Designing a minibinder against a Bosea TIGR02301 family protein

An isoleucine projects from one of the target's helices, offering a greasy surface to two helices of our starting minibinder at once. The target is a TIGR02301 family protein from Bosea, possibly just one domain of it. Every structure and binding effect here is computed rather than measured.

The target sequence is: MRLAIVIAFALASPALAQTQTQQNVMTHIARVVALSNKCAALKPNNMILGILMRQHGINLERQPYSDFVVGKGGEYAREIAPLDTAAACAMGRKLYGKAGEKVPDLLRD

Our 63-residue starting binder is: MSERDARRLYARVGRRGRRDMDEEIARGATPESLREAIRPSALAARPPGDDEEDRRRRRRRSA

Modelled complex:
């Protein structure tokens, strides 16, 4: 009986492993942030990002979420590094702007 | 950007997002009204797609 309680606490530790859904959401967040760094005109929509993170149980201040998003952000920053500002802004609006193809409204002018 | 700077950046994104969402809830926003402001969470849950992977597949096919 008491051993089962201890086992239940240990089983809760698998929540440290991310779901595929969480990884997809964090990848979008990482790309949004990387694009906004290259395009000063575009800002992350913090309210919508907050709603997404709460809906999917993501806390960017803790492992494993912090490591994942930093890694994906670095990957994407390297991929878009050749873009000049105008190209980065166009990409950010296309993918994440008001009518964004990936997720609308994550970046705003 | 260093890894430490990146961690601080994403921590700030998390705090700002949580703060802004909490402020909307305090103003009386409902879960339904917030959901309407985000076209379905399913879009954000989808694989991001990667133009580089698509280009890589096309290159492999043409090699």
């Amino acid at each position: 009986m008491r051993l089962a309680i201890v086992i239940a606490f240990a089983l809760a530790s698998p929540a440290l492993a991310q779901t595929q859904t969480q990884q997809n959401v964090m990848t979008h967040i990482a790309r949004v942030v990387a694009l906004s760094n290259k395009c000063a005109a575009l800002k992350p929509n913090n309210m919508i990002l907050g709603i997404l993170m709460r809906q999917h149980g993501i806390n960017l201040e803790r492992q494993p979420y912090s490591d994942f998003v930093v890694g994906k952000g670095g990957e994407y920053a390297r991929e878009i590094a050749p873009l000049d500002t105008a190209a980065a802004c166009a990409m950010g609006r296309k993918l994440y702007g008001k009518a964004g193809e990936k997720v609308p409204d994550l970046l705003r002018d | 950007m260093s890894e430490r700077d990146a961690r601080r950046l994403y921590a700030r994104v998390g705090r700002r997002g949580r703060r802004d969402m909490d402020e909307e809830i305090a103003r009386g926003a409902t879960p339904e009204s917030l959901r309407e402001a985000i076209r379905p969470s399913a879009l954000a849950a989808r694989p991001p797609g990667d133009d580089e992977e698509d280009r890589r597949r096309r290159r492999r096919r043409s090699a």

That isoleucine is the target's Ile51, and it meets binder Met21, Leu34 and Ile38. Elsewhere, binder Tyr10 lies against target Ala30, Val33, Val69 and Val70, while binder arginines pair with target Glu61 and Asp67. Each round makes replacements in the best binder so far, which we call the baseline.

Round 1. With M21E/P47E, predicted affinity falls sharply. Binder Met21 lies across target Gly50, Ile51 and Arg54, while binder Pro47 only grazes target Asn24. The variant cannot be placed reliably on the target. A charge against that largely nonpolar patch is a plausible cause, but the two replacements are not separated. The starting design remains the baseline.

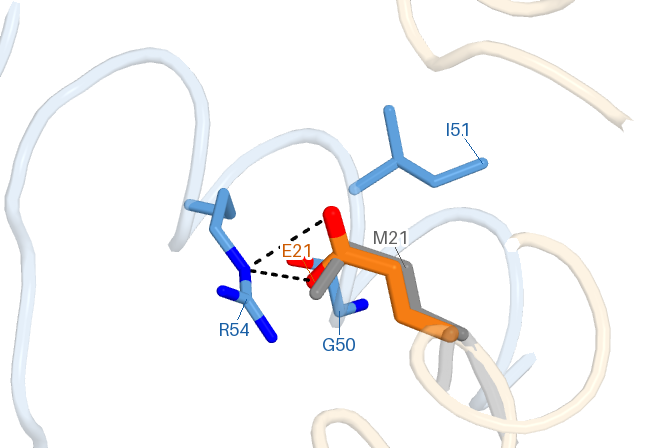
M21E near target Gly50, Ile51 and Arg54, with the old side chain gray, the new one orange and target residues blue. These views use one predicted model apiece and draw its polar contacts as dashes; a bond that most other predictions lack is treated as absent in the text.

Round 2. I38V is computed to be roughly neutral. Binder Ile38 touches target Ile48 and Ile51; valine, one carbon shorter, keeps only Ile51. The lost contact seems to matter little, and the baseline stands.

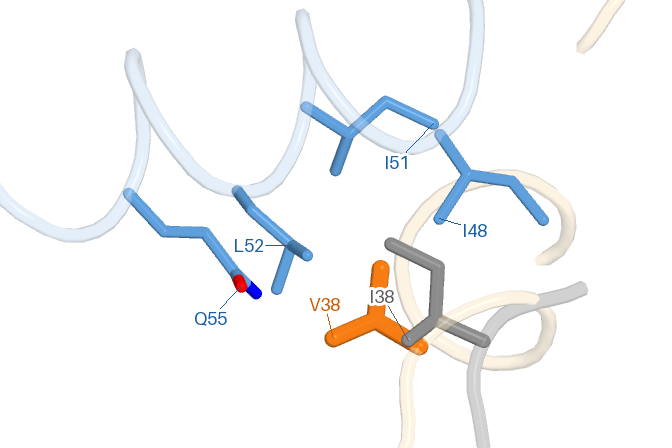
I38V beside target Ile48, Ile51, Leu52 and Gln55.

Round 3. G49A leaves predicted affinity about where it is. The binder's loop glycine only brushes target Lys102. Alanine makes a backbone hydrogen bond to that lysine, but binder Pro48 loses its own. This looks like an even trade, and we keep glycine.

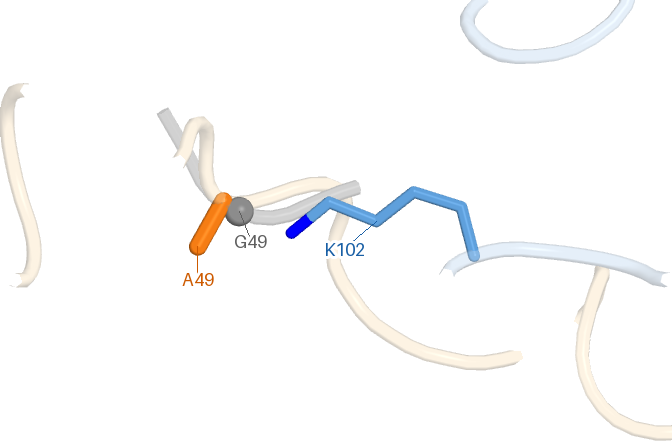
G49A beside target Lys102.

Round 4. I38R/P47K is expected neither to help nor to hurt. Binder Arg38 gives up the contacts with target Ile48 and Ile51, and binder Lys47 merely skims target Gln20 and Asn24. Binder Ala37 now meets Ile51, perhaps compensating. Neither replacement is kept.

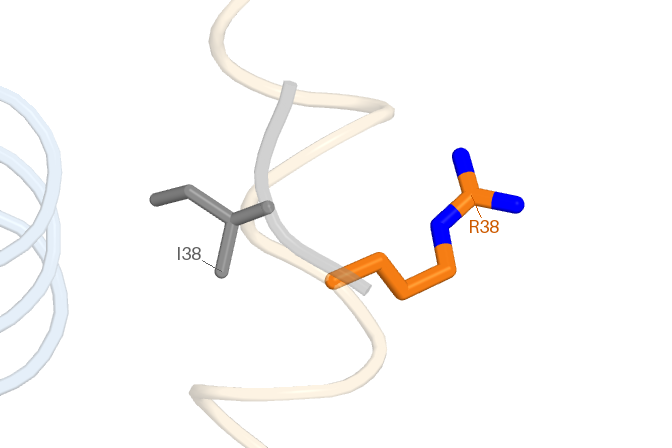
I38R, with the old binder laid onto the new pose and no target residue close enough to draw.

Round 5. L9F/R15E is expected to be a much weaker binder. In the baseline, binder Leu9 rests on target Val33, and binder Arg15 forms a salt bridge with target Glu61. No dependable pose emerges for the variant. Phenylalanine may crowd Val33, or the new glutamate may repel Glu61; we cannot tell which, and drop both.

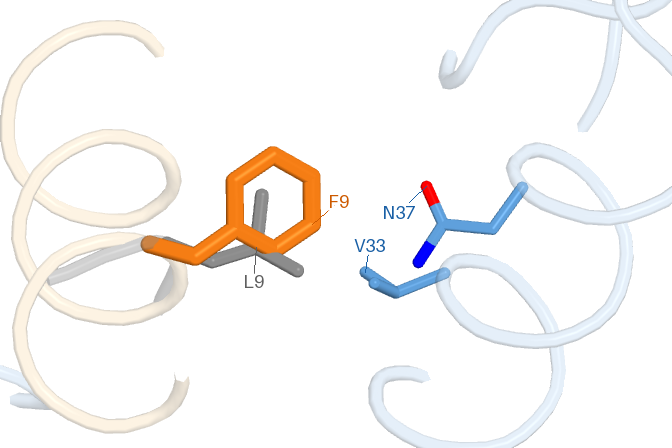
L9F near target Val33 and Asn37.

Round 6. For R15Y/E24A, predicted affinity hardly moves. Binder Tyr15 loses the salt bridge and only grazes target Glu61, while binder Ala24 all but lets go of target Met47. Both contacts appear dispensable here, possibly because binder Arg18 also pairs with Glu61. The baseline is unchanged.

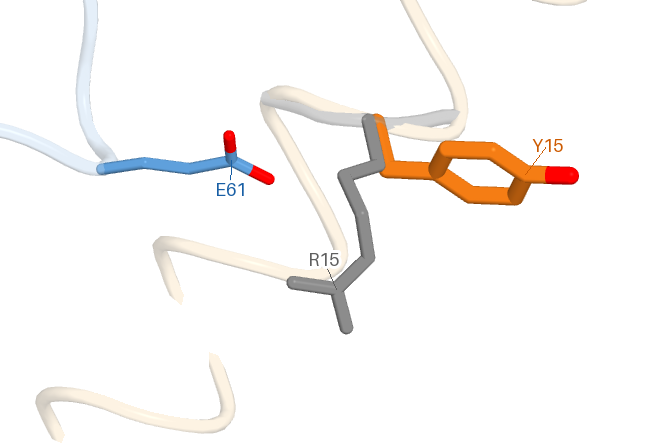
R15Y beside target Glu61.

Round 7. P31F is computed to be strongly unfavorable. Binder Pro31, in the second helix, has no lasting contact with the target, and the variant finds no convincing pose. The contacts do not explain this, and we set the variant aside.

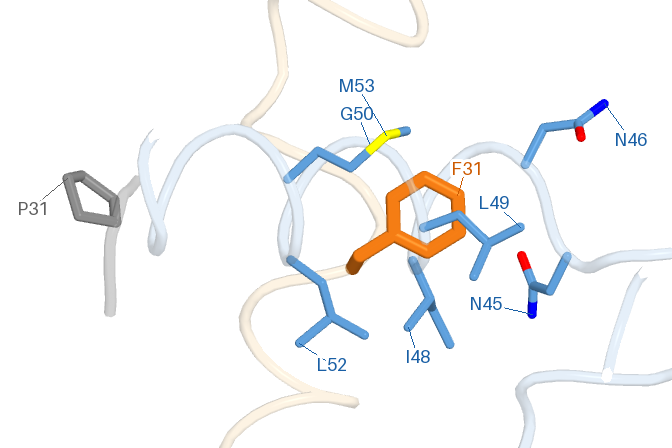
P31F laid onto the earlier design's pose, near target Asn46, Ile48, Leu49, Leu52 and Met53.

Round 8. V13F/P47K is expected to hurt badly. Binder Val13 lightly touches a hydrophobic cluster of target Ile29, Val33, Leu49, Met53 and Leu60, and the variant's placement is uncertain. Since P47K is tolerated in round 4, albeit with another partner, suspicion falls on a ring too large for that space. The baseline stays.

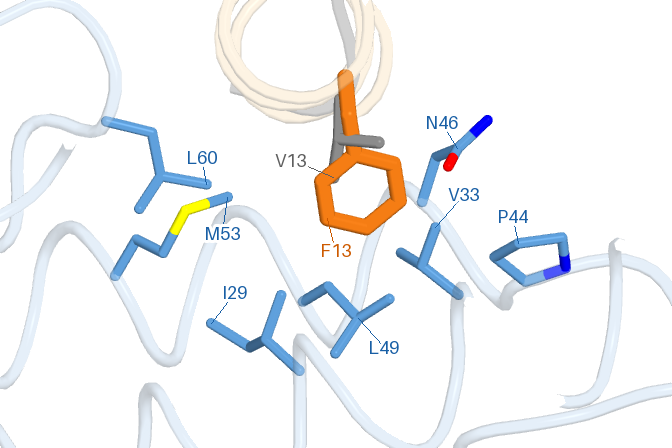
V13F among target Ile29, Val33, Leu49, Met53 and Leu60.

Round 9. I38T makes no real difference to predicted affinity. Threonine, branched like isoleucine but partly polar, retains the contacts with target Ile48 and Ile51. Binder position 38 seems permissive, and we stay with isoleucine.

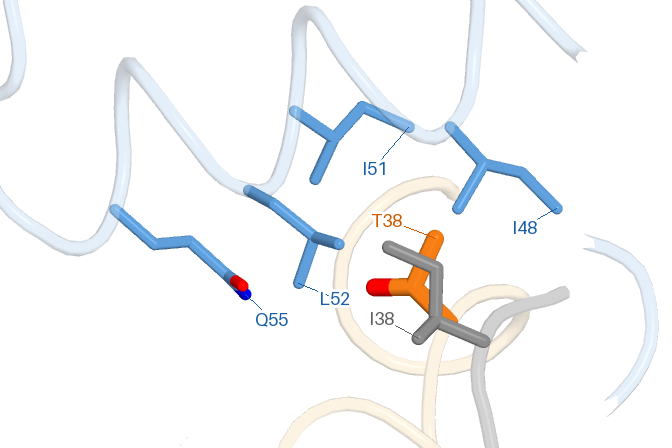
I38T beside target Ile48, Ile51, Leu52 and Gln55.

Round 10. With P31F/A42D, predicted affinity rises. Where proline makes no sustained contact, binder Phe31 spreads over target Ile51, Arg54 and Gln55, a suitable bed of aliphatic carbons for a flat ring. Binder position 42 has no stable target contact as either alanine or aspartate. Yet P31F alone fares poorly in round 7, so Asp42 evidently matters, for reasons the contacts do not reveal. The pair becomes the baseline.

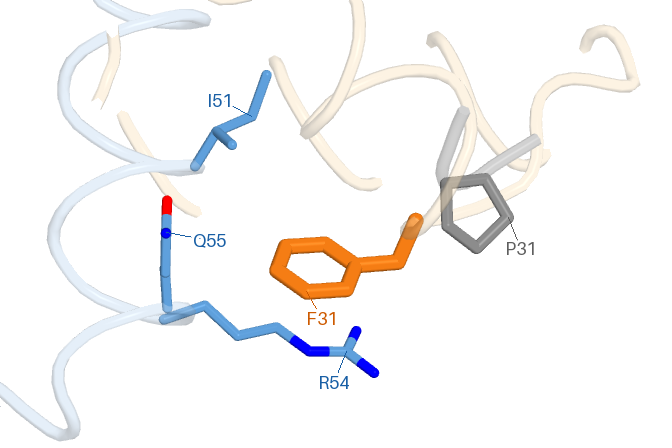
P31F against target Ile51, Arg54 and Gln55.

Round 11. R15F/F31L brings a steep fall in predicted affinity. Binder Phe15 loses the salt bridge to target Glu61, and binder Leu31 retains target Arg54 but no longer reaches Ile51 or Gln55. An aromatic residue at 15 is tolerated in round 6, so the lost ring at 31 is the likelier cause, though it is not isolated. We keep neither.

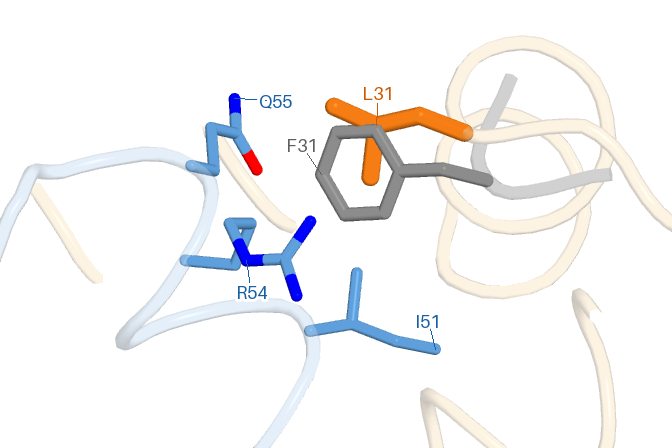
F31L near target Ile51, Arg54 and Gln55.

Round 12. G14L is computed to be highly unfavorable. Binder Gly14 just brushes target Met53 and Leu60; leucine presses against both, and against Glu61. Binder Glu3 and Met21 also gain contacts. However, binder Arg18 loses its salt bridge to Glu61, Arg15 stops resting against it, and Asp20 leaves target Asn46. The added bulk probably disturbs how the helix sits, so glycine stays.

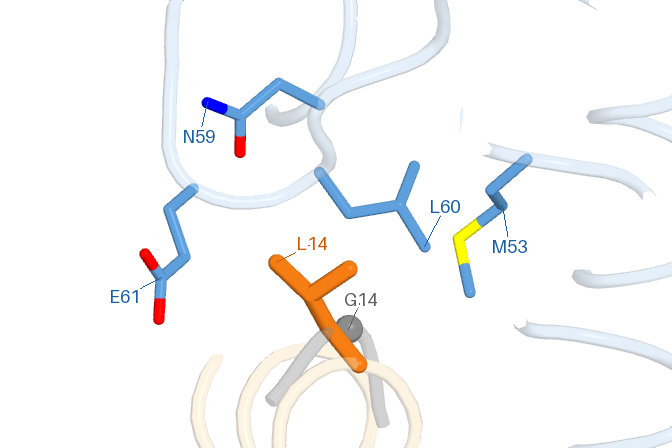
G14L beside target Met53, Asn59, Leu60 and Glu61.

Round 13. M21V is expected to be a stronger binder. In the current baseline, binder Met21 touches target Ile51 and Arg54; valine sits against Gly50 and Ile51 instead. Binder Asp20 gains a hydrogen bond to the target's Met47 backbone, and binder Asp22 a salt bridge with Arg54. A compact side chain over the target's glycine may let its polar neighbors get closer. Val21 joins the baseline.

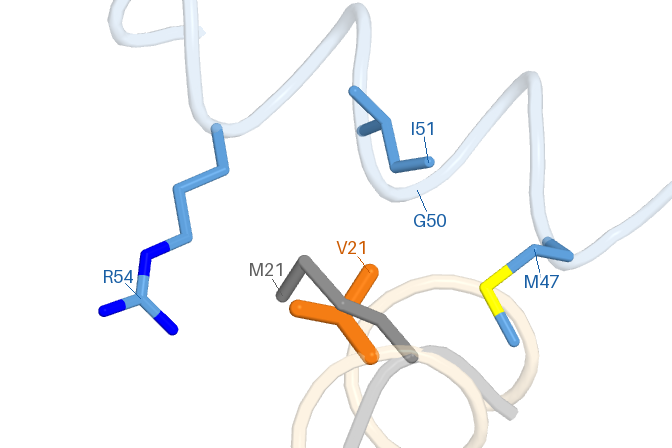
M21V near target Met47, Gly50, Ile51 and Arg54.

Round 14. S41Q is computed to be favorable. Binder Ser41 now makes only glancing contact with target Leu52, Gln55 and His56. The longer glutamine lies along target Ile48, Leu52 and Val103 and hydrogen-bonds to the backbone of Pro104. A carbon stem with a polar tip seems to suit this spot, outweighing the loss of target contacts at binder Pro40, Leu43 and Arg46. We carry Gln41 forward.

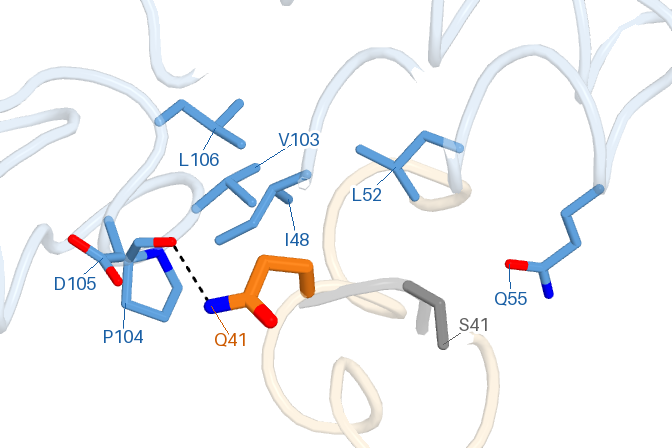
S41Q among target Ile48, Leu52, Val103 and Pro104.

Round 15. Predicted affinity falls with P40L. Leucine makes firmer contact with target Pro104 than the binder's proline does, but binder Gln41 loses both its contact with target Val103 and its hydrogen bond to Pro104. The new contact apparently costs a more useful one next door, and proline is retained.

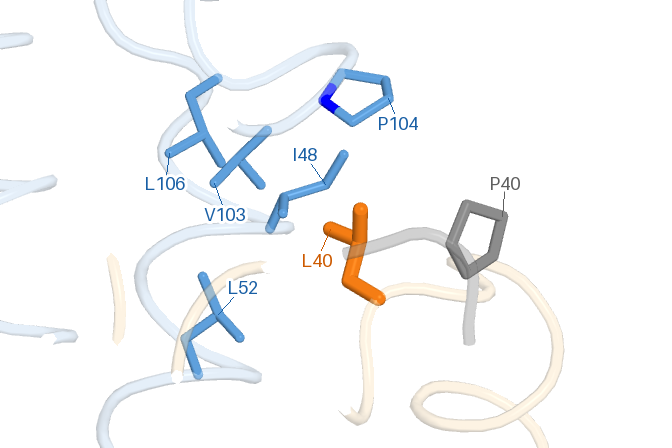
P40L near target Val103, Pro104 and Leu106.

Round 16. V13P/R46F is expected to hurt severely. Binder Val13 borders the target's hydrophobic cluster, and binder Arg46 grazes target Asn24 and His28; the variant has no trustworthy pose. Proline in mid-helix could disrupt the binder's backbone, although a role for Phe46 cannot be excluded. The baseline holds.

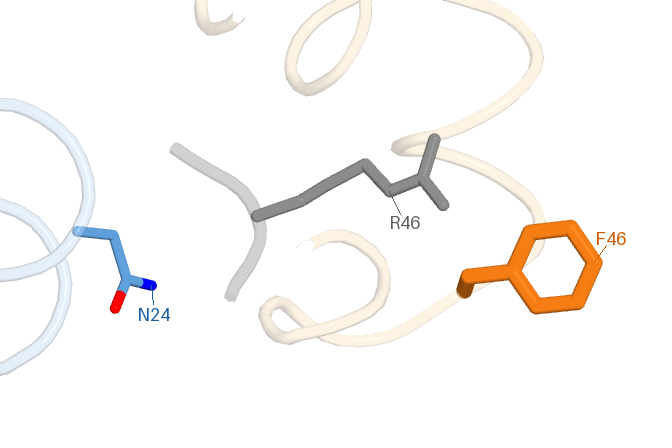
R46F laid onto the earlier design's pose, near target Asn24.

Round 17. For V13L/D51S, the computed effect is very unfavorable. Binder Asp51, in the third helix, only skims target Lys102, and the variant cannot be positioned with confidence. Even leucine may fit poorly in the space binder Val13 occupies, but every replacement there comes with a second change, so this remains an inference. Both are dropped.

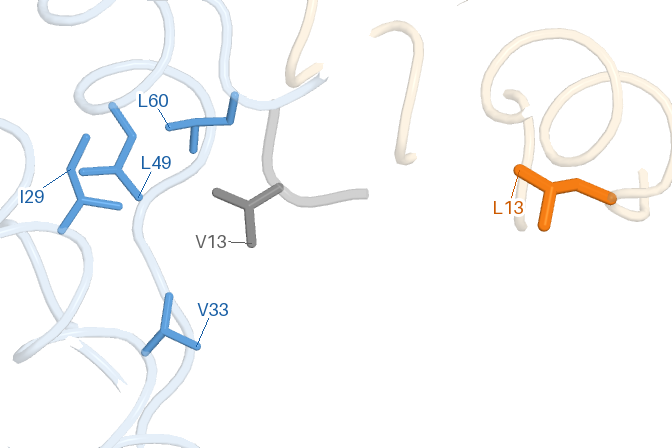
V13L laid onto the earlier design's pose, among target Ile29, Val33, Leu49 and Leu60.

Round 18. A45S lowers predicted affinity substantially. Binder Ala45 makes a backbone hydrogen bond to target Asn24, whereas serine holds no lasting contact. The whole pose shifts, and binder Asp20 loses its bond to target Met47. Serine's weaker preference for helices might contribute, but the contacts hardly explain so large a response. Alanine stays.

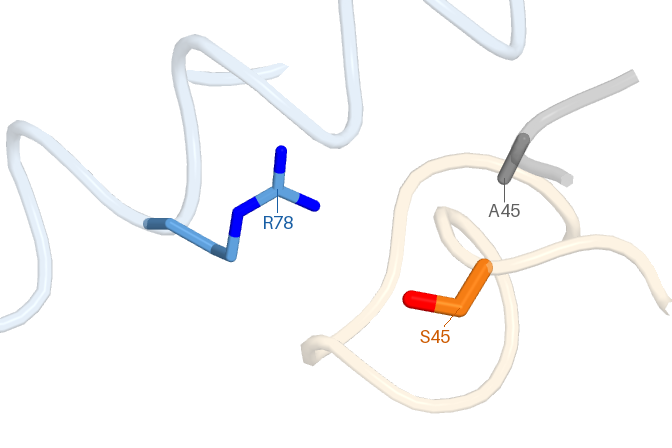
A45S, with the old binder laid onto the new pose, near target Arg78.

Round 19. R7Y is expected to be a far weaker binder. Binder Arg7 hydrogen-bonds to target Ser66, forms a salt bridge with Asp67 and leans on Val70. With tyrosine, no credible pose is found, plausibly because a stiff, neutral ring cannot do all three jobs. We keep arginine.

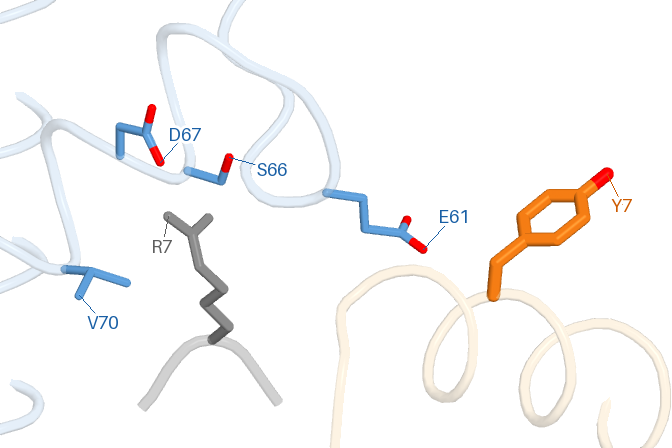
R7Y laid onto the earlier design's pose, near target Glu61, Ser66, Asp67 and Val70.

The best design overall comes from round 14 and carries M21V/P31F/S41Q/A42D. It has a confidently modelled interface and is predicted to bind far better than the starting design.

Its sequence is: MSERDARRLYARVGRRGRRDVDEEIARGATFESLREAIRPQDLAARPPGDDEEDRRRRRRRSA

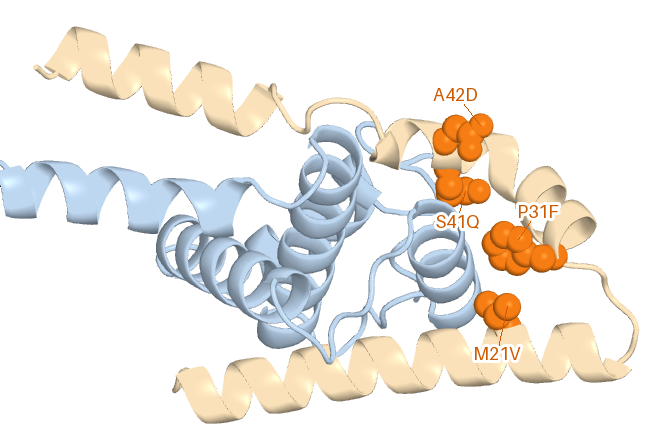
The whole final complex, with the target pale blue, the binder pale orange and side chains that differ from the start as orange spheres.

So what does this target want? Around its Ile51, the predictions favor a compact hydrophobic residue at binder position 21 and an aromatic ring at 31, accompanied by Asp42. They favor glutamine at binder position 41, reaching across the target's hydrophobic side chains to the Pro104 backbone, and arginine at 7, facing target Ser66 and Asp67. Binder Tyr10 contacts a broad nonpolar patch, though its importance is untested. Binder position 38 appears forgiving, and the salt bridge from 15 looks optional.

The predictions argue against bulk at binder position 14, leucine at 40 and serine at 45. Less certainly, they discourage replacing binder Val13 or putting glutamate at 15 or 21. Above all, they favor side chains that add contact without displacing their neighbors.